Mutating a helical minibinder against a bacterial sugar dehydrogenase

The surface this binder covers is a largely hydrophobic patch, formed by several strands and an adjacent helix and bordered by loops that offer backbone groups and charged side chains. It belongs to a UDP-N-acetyl-D-galactosamine dehydrogenase from Flavobacteriales, and the sequence shown may be just one domain of the enzyme.

Target: MIKNGISVNGATLLMLGITFKENCPDVRNTKIVDVIAALTDYGITVTIYDPLADTAAVKKEYNLVTLNTIPNAKFDAIVLGVAHADFLDLDFSIFKNSNSILYDVKGVLGNGVDGRL

Starting binder: NPNSPAGKRAAFLIQARRSLAFILISTAFYPASIKALREREAELRRELASGEAEDPEESREEIADIQAELVELKRRLAQNYIKKRDLLKAAAQ

Predicted starting complex, target first:
Amino acid sequence: MIKNGISVNGATLLMLGITFKENCPDVRNTKIVDVIAALTDYGITVTIYDPLADTAAVKKEYNLVTLNTIPNAKFDAIVLGVAHADFLDLDFSIFKNSNSILYDVKGVLGNGVDGRL
Amino acid sequence: NPNSPAGKRAAFLIQARRSLAFILISTAFYPASIKALREREAELRRELASGEAEDPEESREEIADIQAELVELKRRLAQNYIKKRDLLKAAAQ
Repeated sequence: MIKNGISVNGATLLMLGITFKENCPDVRNTKIVDVIAALTDYGITVTIYDPLADTAAVKKEYNLVTLNTIPNAKFDAIVLGVAHADFLDLDFSIFKNSNSILYDVKGVLGNGVDGRL
Repeated sequence: NPNSPAGKRAAFLIQARRSLAFILISTAFYPASIKALREREAELRRELASGEAEDPEESREEIADIQAELVELKRRLAQNYIKKRDLLKAAAQ
């Protein structure tokens, strides 16, 4: 692991979306699964919320638990992985502590974003 | 005292940890995006080779766009490894 100074091991992350594309339930061929695997390898604990995803299919195909309802928890990082319309009006502050980052992969959020691709 | 040497170091480490998280998140996304684009390119090339492409000109244009995007994503990924190295070095001071 990373020596001296800083580490992400043990950090918590909320992944918003796991479907193949926005506004659909289809989880086949989603790149988000590969991202989750990489983040888990860093020692990050990933929680997945997707109100549209076929969660039975996600569990069957990828052995991942996906929440269809908003989790009641704070996270070190919040990542917008899929730009479902449901997320555009979401109040991200409900997931934040004082040091949380909000990362907008899709580049669709305005204010309050700490990073984007 | 936030302006003491110890206070300034603590503030630096908080910001360094946030920067590291950002770098690692993007480093996870770039390879996944590269993989997805390579798979799409391979699909288009198979369709062109087999005569199954509905619009071969559009398929060739999409392949060219994919190749340009792959170059940029690989460049960004390489930059992230440099940023990660430099950040970890600075945090170890």

The binder has 93 residues. Its first helix lies across the patch, while its second reaches a loop around the target's Ile6. All structures and binding outcomes here are computed, not measured. Each variant is compared with the parent sequence, meaning the best design so far, and mutations always refer to the binder.

1. R17Y replaces an arginine in the first helix that hydrogen-bonds to the backbone of the target's Ser7. The model expects binding to fall sharply, and it cannot place the variant with confidence. A rigid aromatic ring may be a poor substitute for a long, flexible hydrogen-bond donor at this loop. The parent sequence stays.

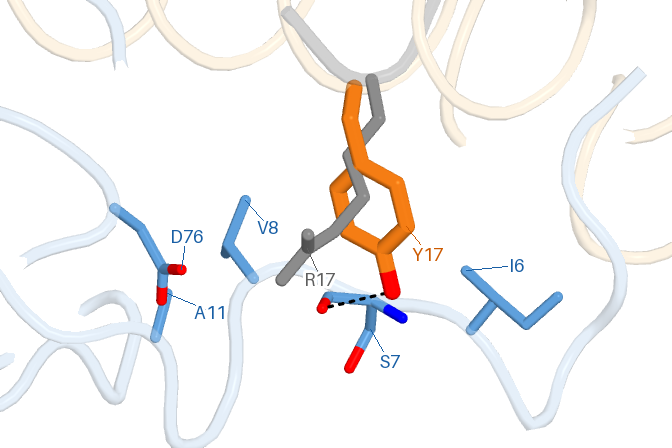
R17Y, with the old side chain in gray, the new one in orange and target residues, including Ser7 and Asp76, in blue. Here and below, any dashes link polar atoms that lie close in one sampled model; only those that persist from model to model count as bonds in the text.

2. A92Y changes an alanine at the end of the second helix that only grazes the target's Asn4. I'd call it a predicted loser for binding. The tyrosine lies against the target's Met1, Ile2 and Lys3 and hydrogen-bonds to the backbone of the first two. However, the binder's Leu87 and Leu88 lose the target's Ile6, and its Leu20 loses Ser7. Gripping a probably mobile chain end seems a poor trade for those contacts.

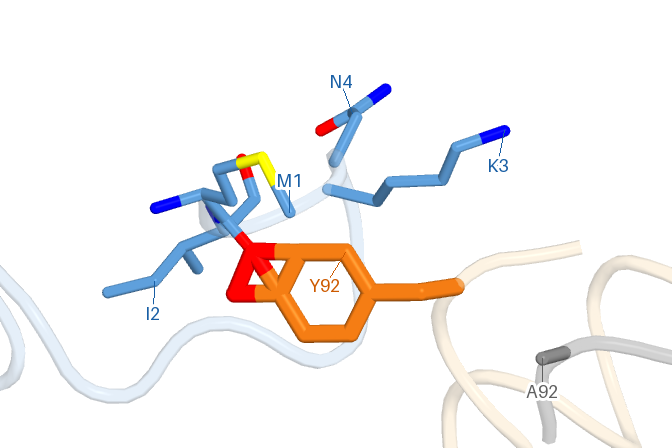
A92Y beside the target's Met1, Ile2, Lys3 and Asn4.

3. L24I alters a first-helix leucine that rests against the target's Val8 and Tyr42. Should it be made, recognition of the target is predicted to continue essentially unaltered. Isoleucine touches the same residues, which suggests that this spot accepts a hydrophobic side chain of this size with either branching. The parent sequence keeps its leucine.

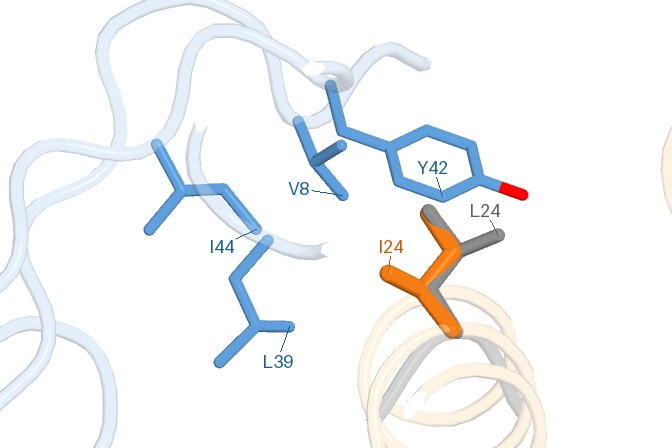
L24I with the target's Val8, Leu39, Tyr42 and Ile44.

4. L20M/L24K/S26L changes three first-helix residues. Leu20 covers the target's Ile6, Ser7 and Val8, Leu24 meets Val8 and Tyr42, and Ser26 brushes Tyr103 and Leu117. It would seem that the trio leaves predicted affinity far lower. No reliable complex emerges. A charged lysine in the greasy spot at position 24 is a plausible cause, though the other mutations may contribute.

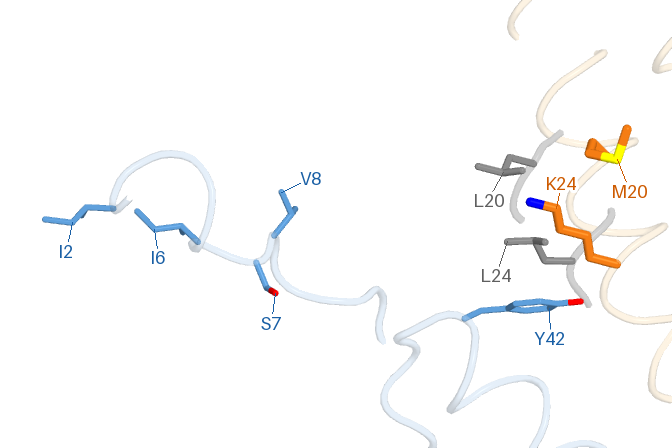
L24K and L20M near the target's Ile6, Ser7, Val8 and Tyr42.

5. R17I/L20Q/S26E replaces the arginine bonded to the target's Ser7, the leucine covering Ile6 through Val8, and the serine near Tyr103. The predicted verdict is an impaired binder. The new Glu26 hydrogen-bonds to the target's Tyr103 and touches Leu117, and Ile17 leans on Ile6, but Gln20 hardly reaches the loop. The binder's Ala16 and Ala91 also lose Ile6, and its Ile25 loses the target's Leu13. A weaker hold on the loop probably outweighs the new bond.

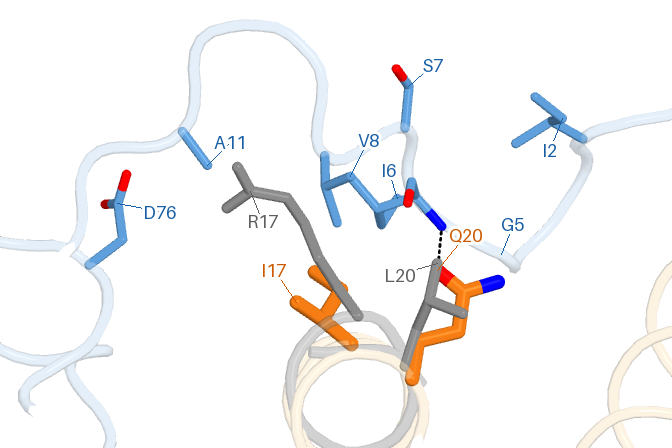
L20Q and R17I along the target's Gly5, Ile6, Ser7 and Val8.

6. R17W/Y30M swaps the arginine at the target's Ser7 and a first-helix tyrosine that sits on the target's Leu117. The modelled complex is likely looser than with the parent sequence. Met30 keeps the Leu117 contact, while Trp17 settles against the target's Ala11 and Asp76 without the backbone bond. Further along, the binder's Ser33 loses its hydrogen bond to the target's Lys31, and Lys35 loses its salt bridge to Asp34. New nonpolar contacts apparently fail to repay these polar losses.

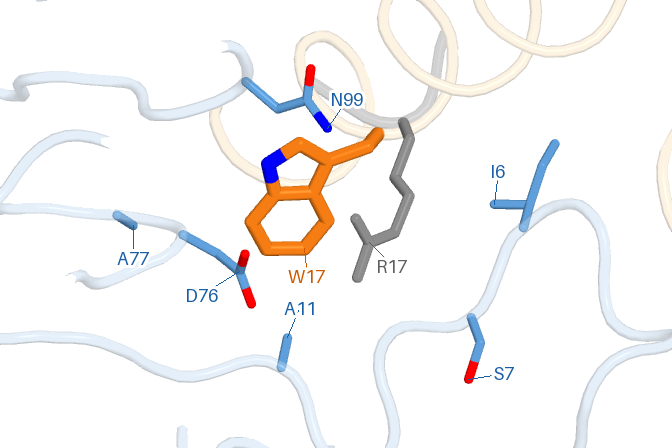
R17W among the target's Ser7, Ala11, Asp76 and Asn99.

7. L20T/L24K replaces both leucines that flank the target's Val8, one also reaching Ile6 and Ser7 and the other Tyr42. The model expects binding to drop steeply, and finds no convincing arrangement for the pair of proteins. Both variants carrying Lys24 share this fate, consistent with a cost for burying charge, although each also changes Leu20.

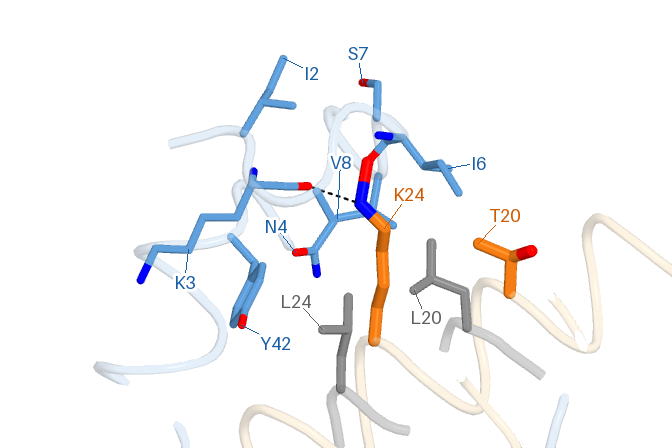
L24K and L20T beside the target's Ile6, Val8 and Tyr42.

8. R17I/R18T/F22L changes Arg17, at the target's Ser7, and two neighbors. Arg18 hydrogen-bonds to the backbone of the target's Asn99 and Ser100, lies along Ile101 and forms a salt bridge with Asp114. Phe22 touches the target's Tyr103 and Gly115. I'd call this a heavy loser for predicted binding, with no trustworthy placement. Variant 5 still docks with Ile17, so suspicion falls partly on Thr18, which is too short and lacks the charge to maintain the arginine's network.

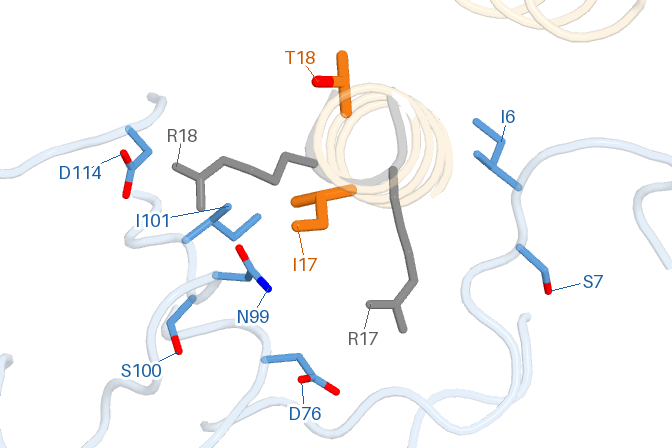
R17I and R18T, laid onto the earlier design's pose, near the target's Ser7, Asn99, Ser100 and Asp114.

9. F29Y/L88V mutates a residue in each helix. Phe29 nestles among the target's Met15, Ile32, Val35, Val79, Val105 and Leu117, while Leu88 touches Ile6. Should both be made, recognition is expected to deteriorate badly. The model settles on no dependable complex. Tyrosine would push a hydroxyl into a pocket lined with nonpolar side chains, a likely penalty, though the shorter Val88 could matter too.

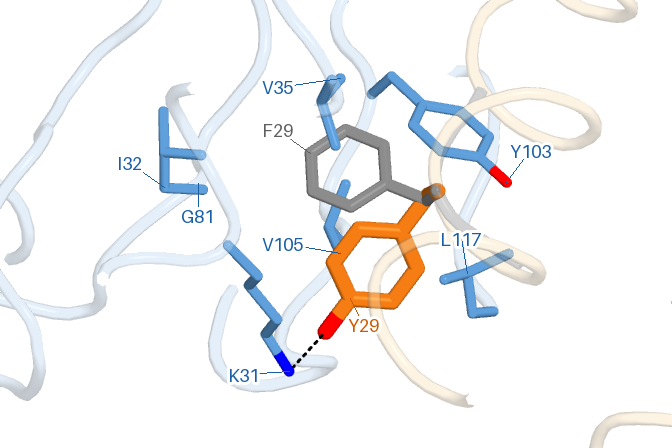
F29Y surrounded by the target's Ile32, Val35, Val105 and Leu117.

10. I14V/F29K/K35A changes an isoleucine that skims the target's Asn99, the phenylalanine in the pocket, and the lysine paired with the target's Asp34. It would seem to leave predicted affinity much lower, and the binder's position becomes uncertain. Lysine at 29 would bury a charge where the ring sat, and alanine at 35 cannot form a salt bridge. Either could contribute.

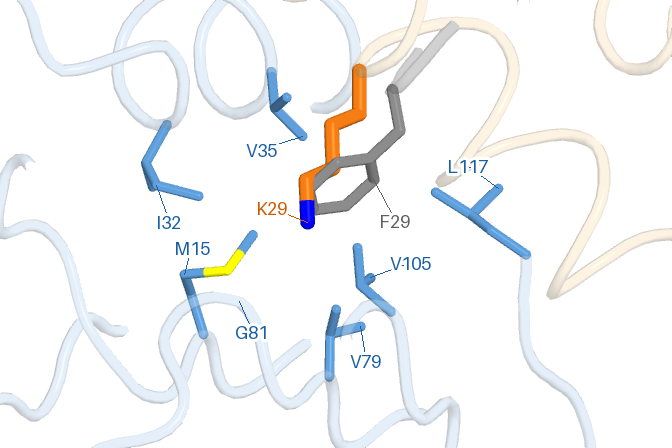
F29K, laid onto the earlier design's pose, among the target's Met15, Ile32, Val35 and Val79.

11. A21M replaces a first-helix alanine that makes only glancing contact with the target's Val8 and Ile101. The predicted verdict is an improved binder. Methionine reaches the target's Val8, Ala11 and Ile44, and its flexible, nonpolar chain appears to fill space that alanine leaves empty. The binder's Arg17 also gains a salt bridge to the target's Asp76, while Leu20 lets go of Ser7. This variant becomes the parent sequence.

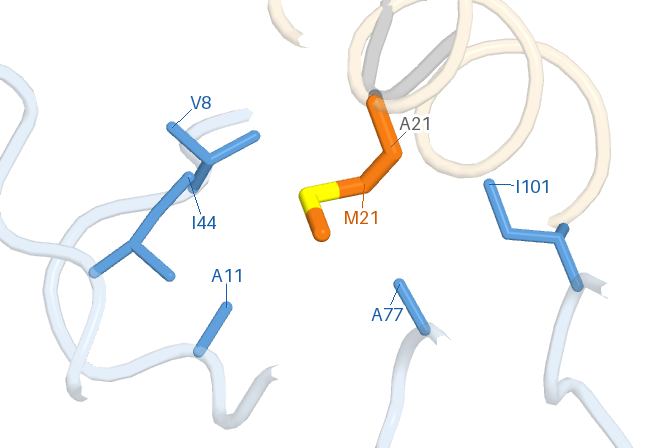
A21M with the target's Val8, Ala11, Ile44 and Ile101.

12. R17N/A28W changes the arginine now engaging both Ser7 and Asp76 of the target, plus a first-helix alanine against the target's Val35 and Leu39. The modelled complex is likely far looser than with the parent sequence, and its geometry is unresolved. Asparagine lacks arginine's reach and charge, and tryptophan may be too bulky where the binder's helix meets the target's. Their effects cannot be separated.

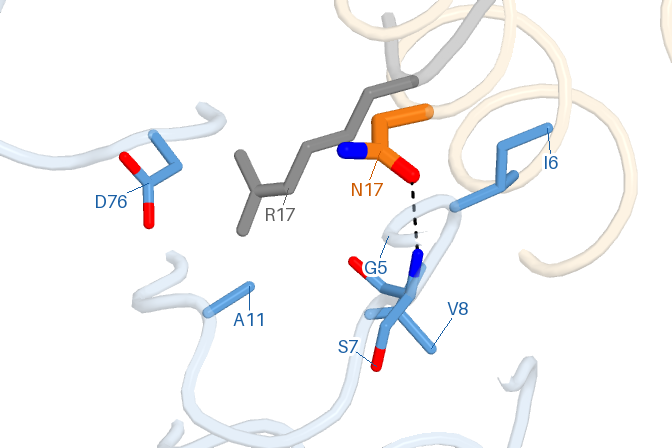
R17N near the target's Ser7, Ala11 and Asp76.

13. T27I/E43Q/A91V involves two first-helix residues, Thr27, which grazes the target's Tyr42, and Glu43, which has no consistent target contact. Ala91, in the second helix, touches the target's Ile6. The model expects binding to rise. Ile27 and Gln43 engage the target no more than before, and Val91 stays on Ile6. The binder's Ser26 gains a hydrogen bond to the target's Tyr103, while Leu87 leaves Ile6. Valine may cover the loop better, but no single mutation can take the credit. All three enter the parent sequence.

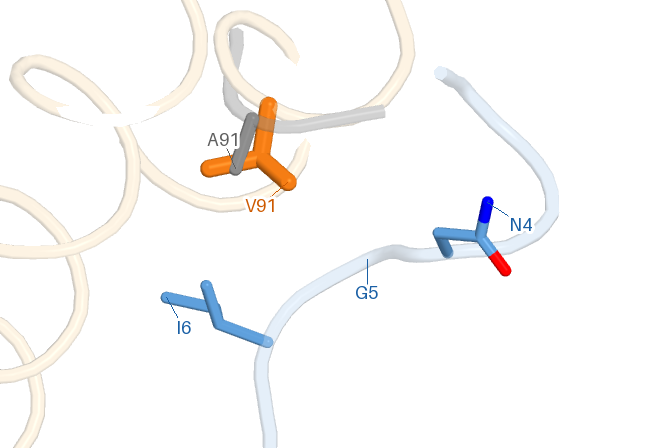
A91V beside the target's Asn4, Gly5 and Ile6.

14. S26F/Y30A/A92G replaces the serine now bonded to the target's Tyr103, the tyrosine on the target's Leu117, and Ala92, which has no stable contact in this parent sequence. I'd call it a loser for predicted binding. Phe26 takes over Leu117, which Ala30 scarcely reaches, but gives up the hydrogen bond. The binder's Arg76 gains backbone bonds to the target's Arg116 and Leu117, yet Ala28 loses Val35 and Lys35 loses its salt bridge to Asp34. The binder may be tipping away from the target's helix.

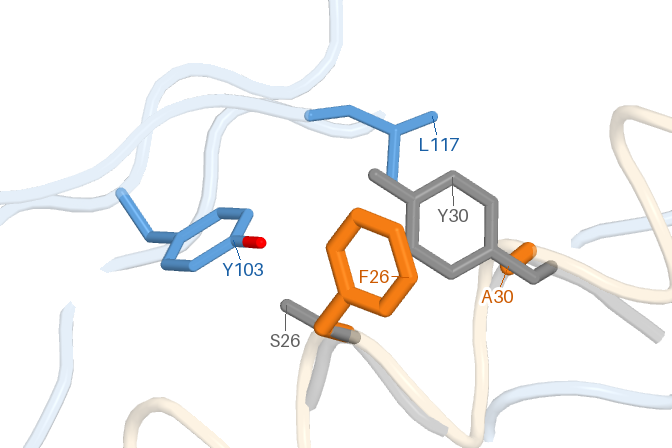
S26F and Y30A with the target's Tyr103 and Leu117.

15. I14L/R18F/I25L changes Ile14, now resting on the target's Asn99, Arg18 with its polar network, and Ile25, which sits on the target's Leu13, Val79 and Tyr103. Should these be made, predicted recognition will deteriorate greatly. Leu14 keeps its contact, and Leu25 trades the target's Leu13 for Leu39. Phe18 touches the target's Ile101 and Asp114 but can form neither the backbone bonds nor the salt bridge. That loss is the likeliest explanation and fits variant 8, although shifted packing may add to it.

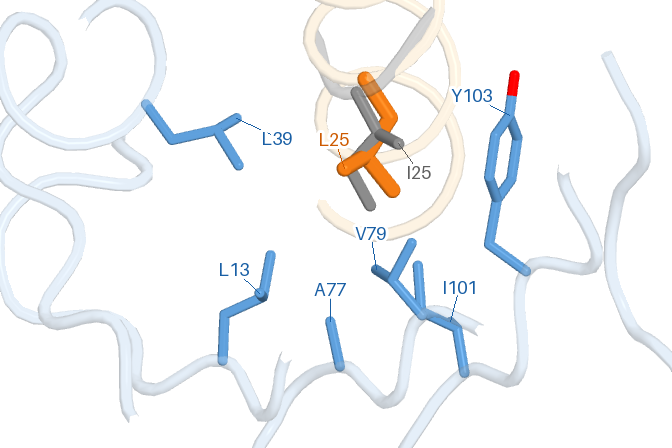
I25L among the target's Leu13, Leu39, Val79 and Tyr103.

16. F22I/P31M alters two first-helix residues. Phe22 now contacts the target's Ile101, Tyr103, Asp114 and Gly115, while Pro31 has no lasting contact. It would seem that the pair leaves predicted affinity higher. Ile22 retains every partner but Gly115, Met31 stays clear of the target, and the binder's Lys35 adds close contact to its salt bridge with Asp34. These contacts explain little, though removing a proline might steady the helix. Both mutations are kept.

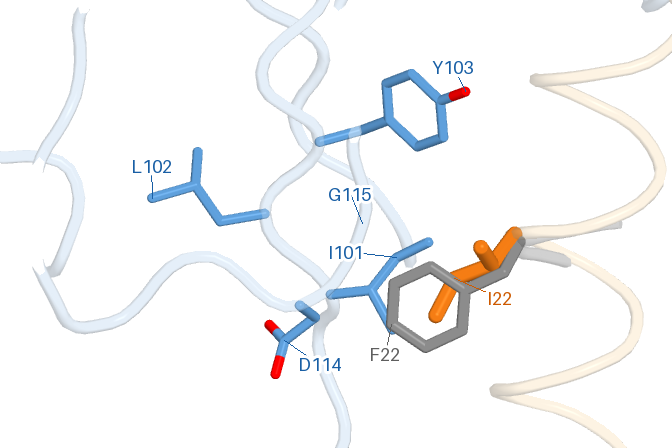
F22I beside the target's Ile101, Tyr103, Asp114 and Gly115.

The best design overall is variant 16, which carries A21M/F22I/T27I/P31M/E43Q/A91V. It is predicted to bind far better than the starting binder, with a confidently modelled interface.

Final binder: NPNSPAGKRAAFLIQARRSLMIILISIAFYMASIKALREREAQLRRELASGEAEDPEESREEIADIQAELVELKRRLAQNYIKKRDLLKAVAQ

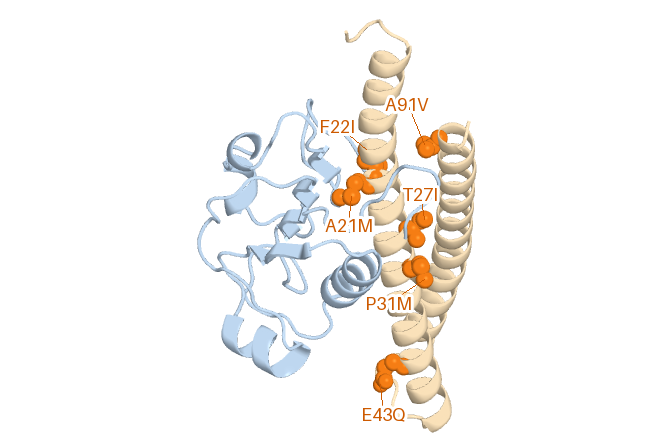
The final complex, with the target in pale blue, the binder in pale orange and the side chains that differ from the start as orange spheres.

The predictions favor a binder with a hydrophobic stripe along its first helix. Phe29 fills the pocket around the target's Met15, Val35 and Val79, Ile25 covers the strands, and a small Ala28 fits against the target's helix. Position 24 takes leucine or isoleucine, and isoleucine serves at 22. Position 21 prefers methionine to alanine, the only gain traced to a single mutation. The binder's Leu20, Leu88 and Val91 provide nonpolar cover for the target's Ile6.

Around that stripe, the predictions favor polar anchors: Arg17 at the target's Ser7 backbone, Arg18 at Asn99, Ser100 and Asp114, Ser26 at Tyr103, Ser33 at Lys31, and Lys35 at Asp34. They argue against replacing either arginine, putting polar or charged groups at 20, 24 or 29, adding bulk at 28, or reaching for the target's N-terminus at the expense of Ile6. Most of these warnings come from combined mutations, so the blame on any one position remains an inference.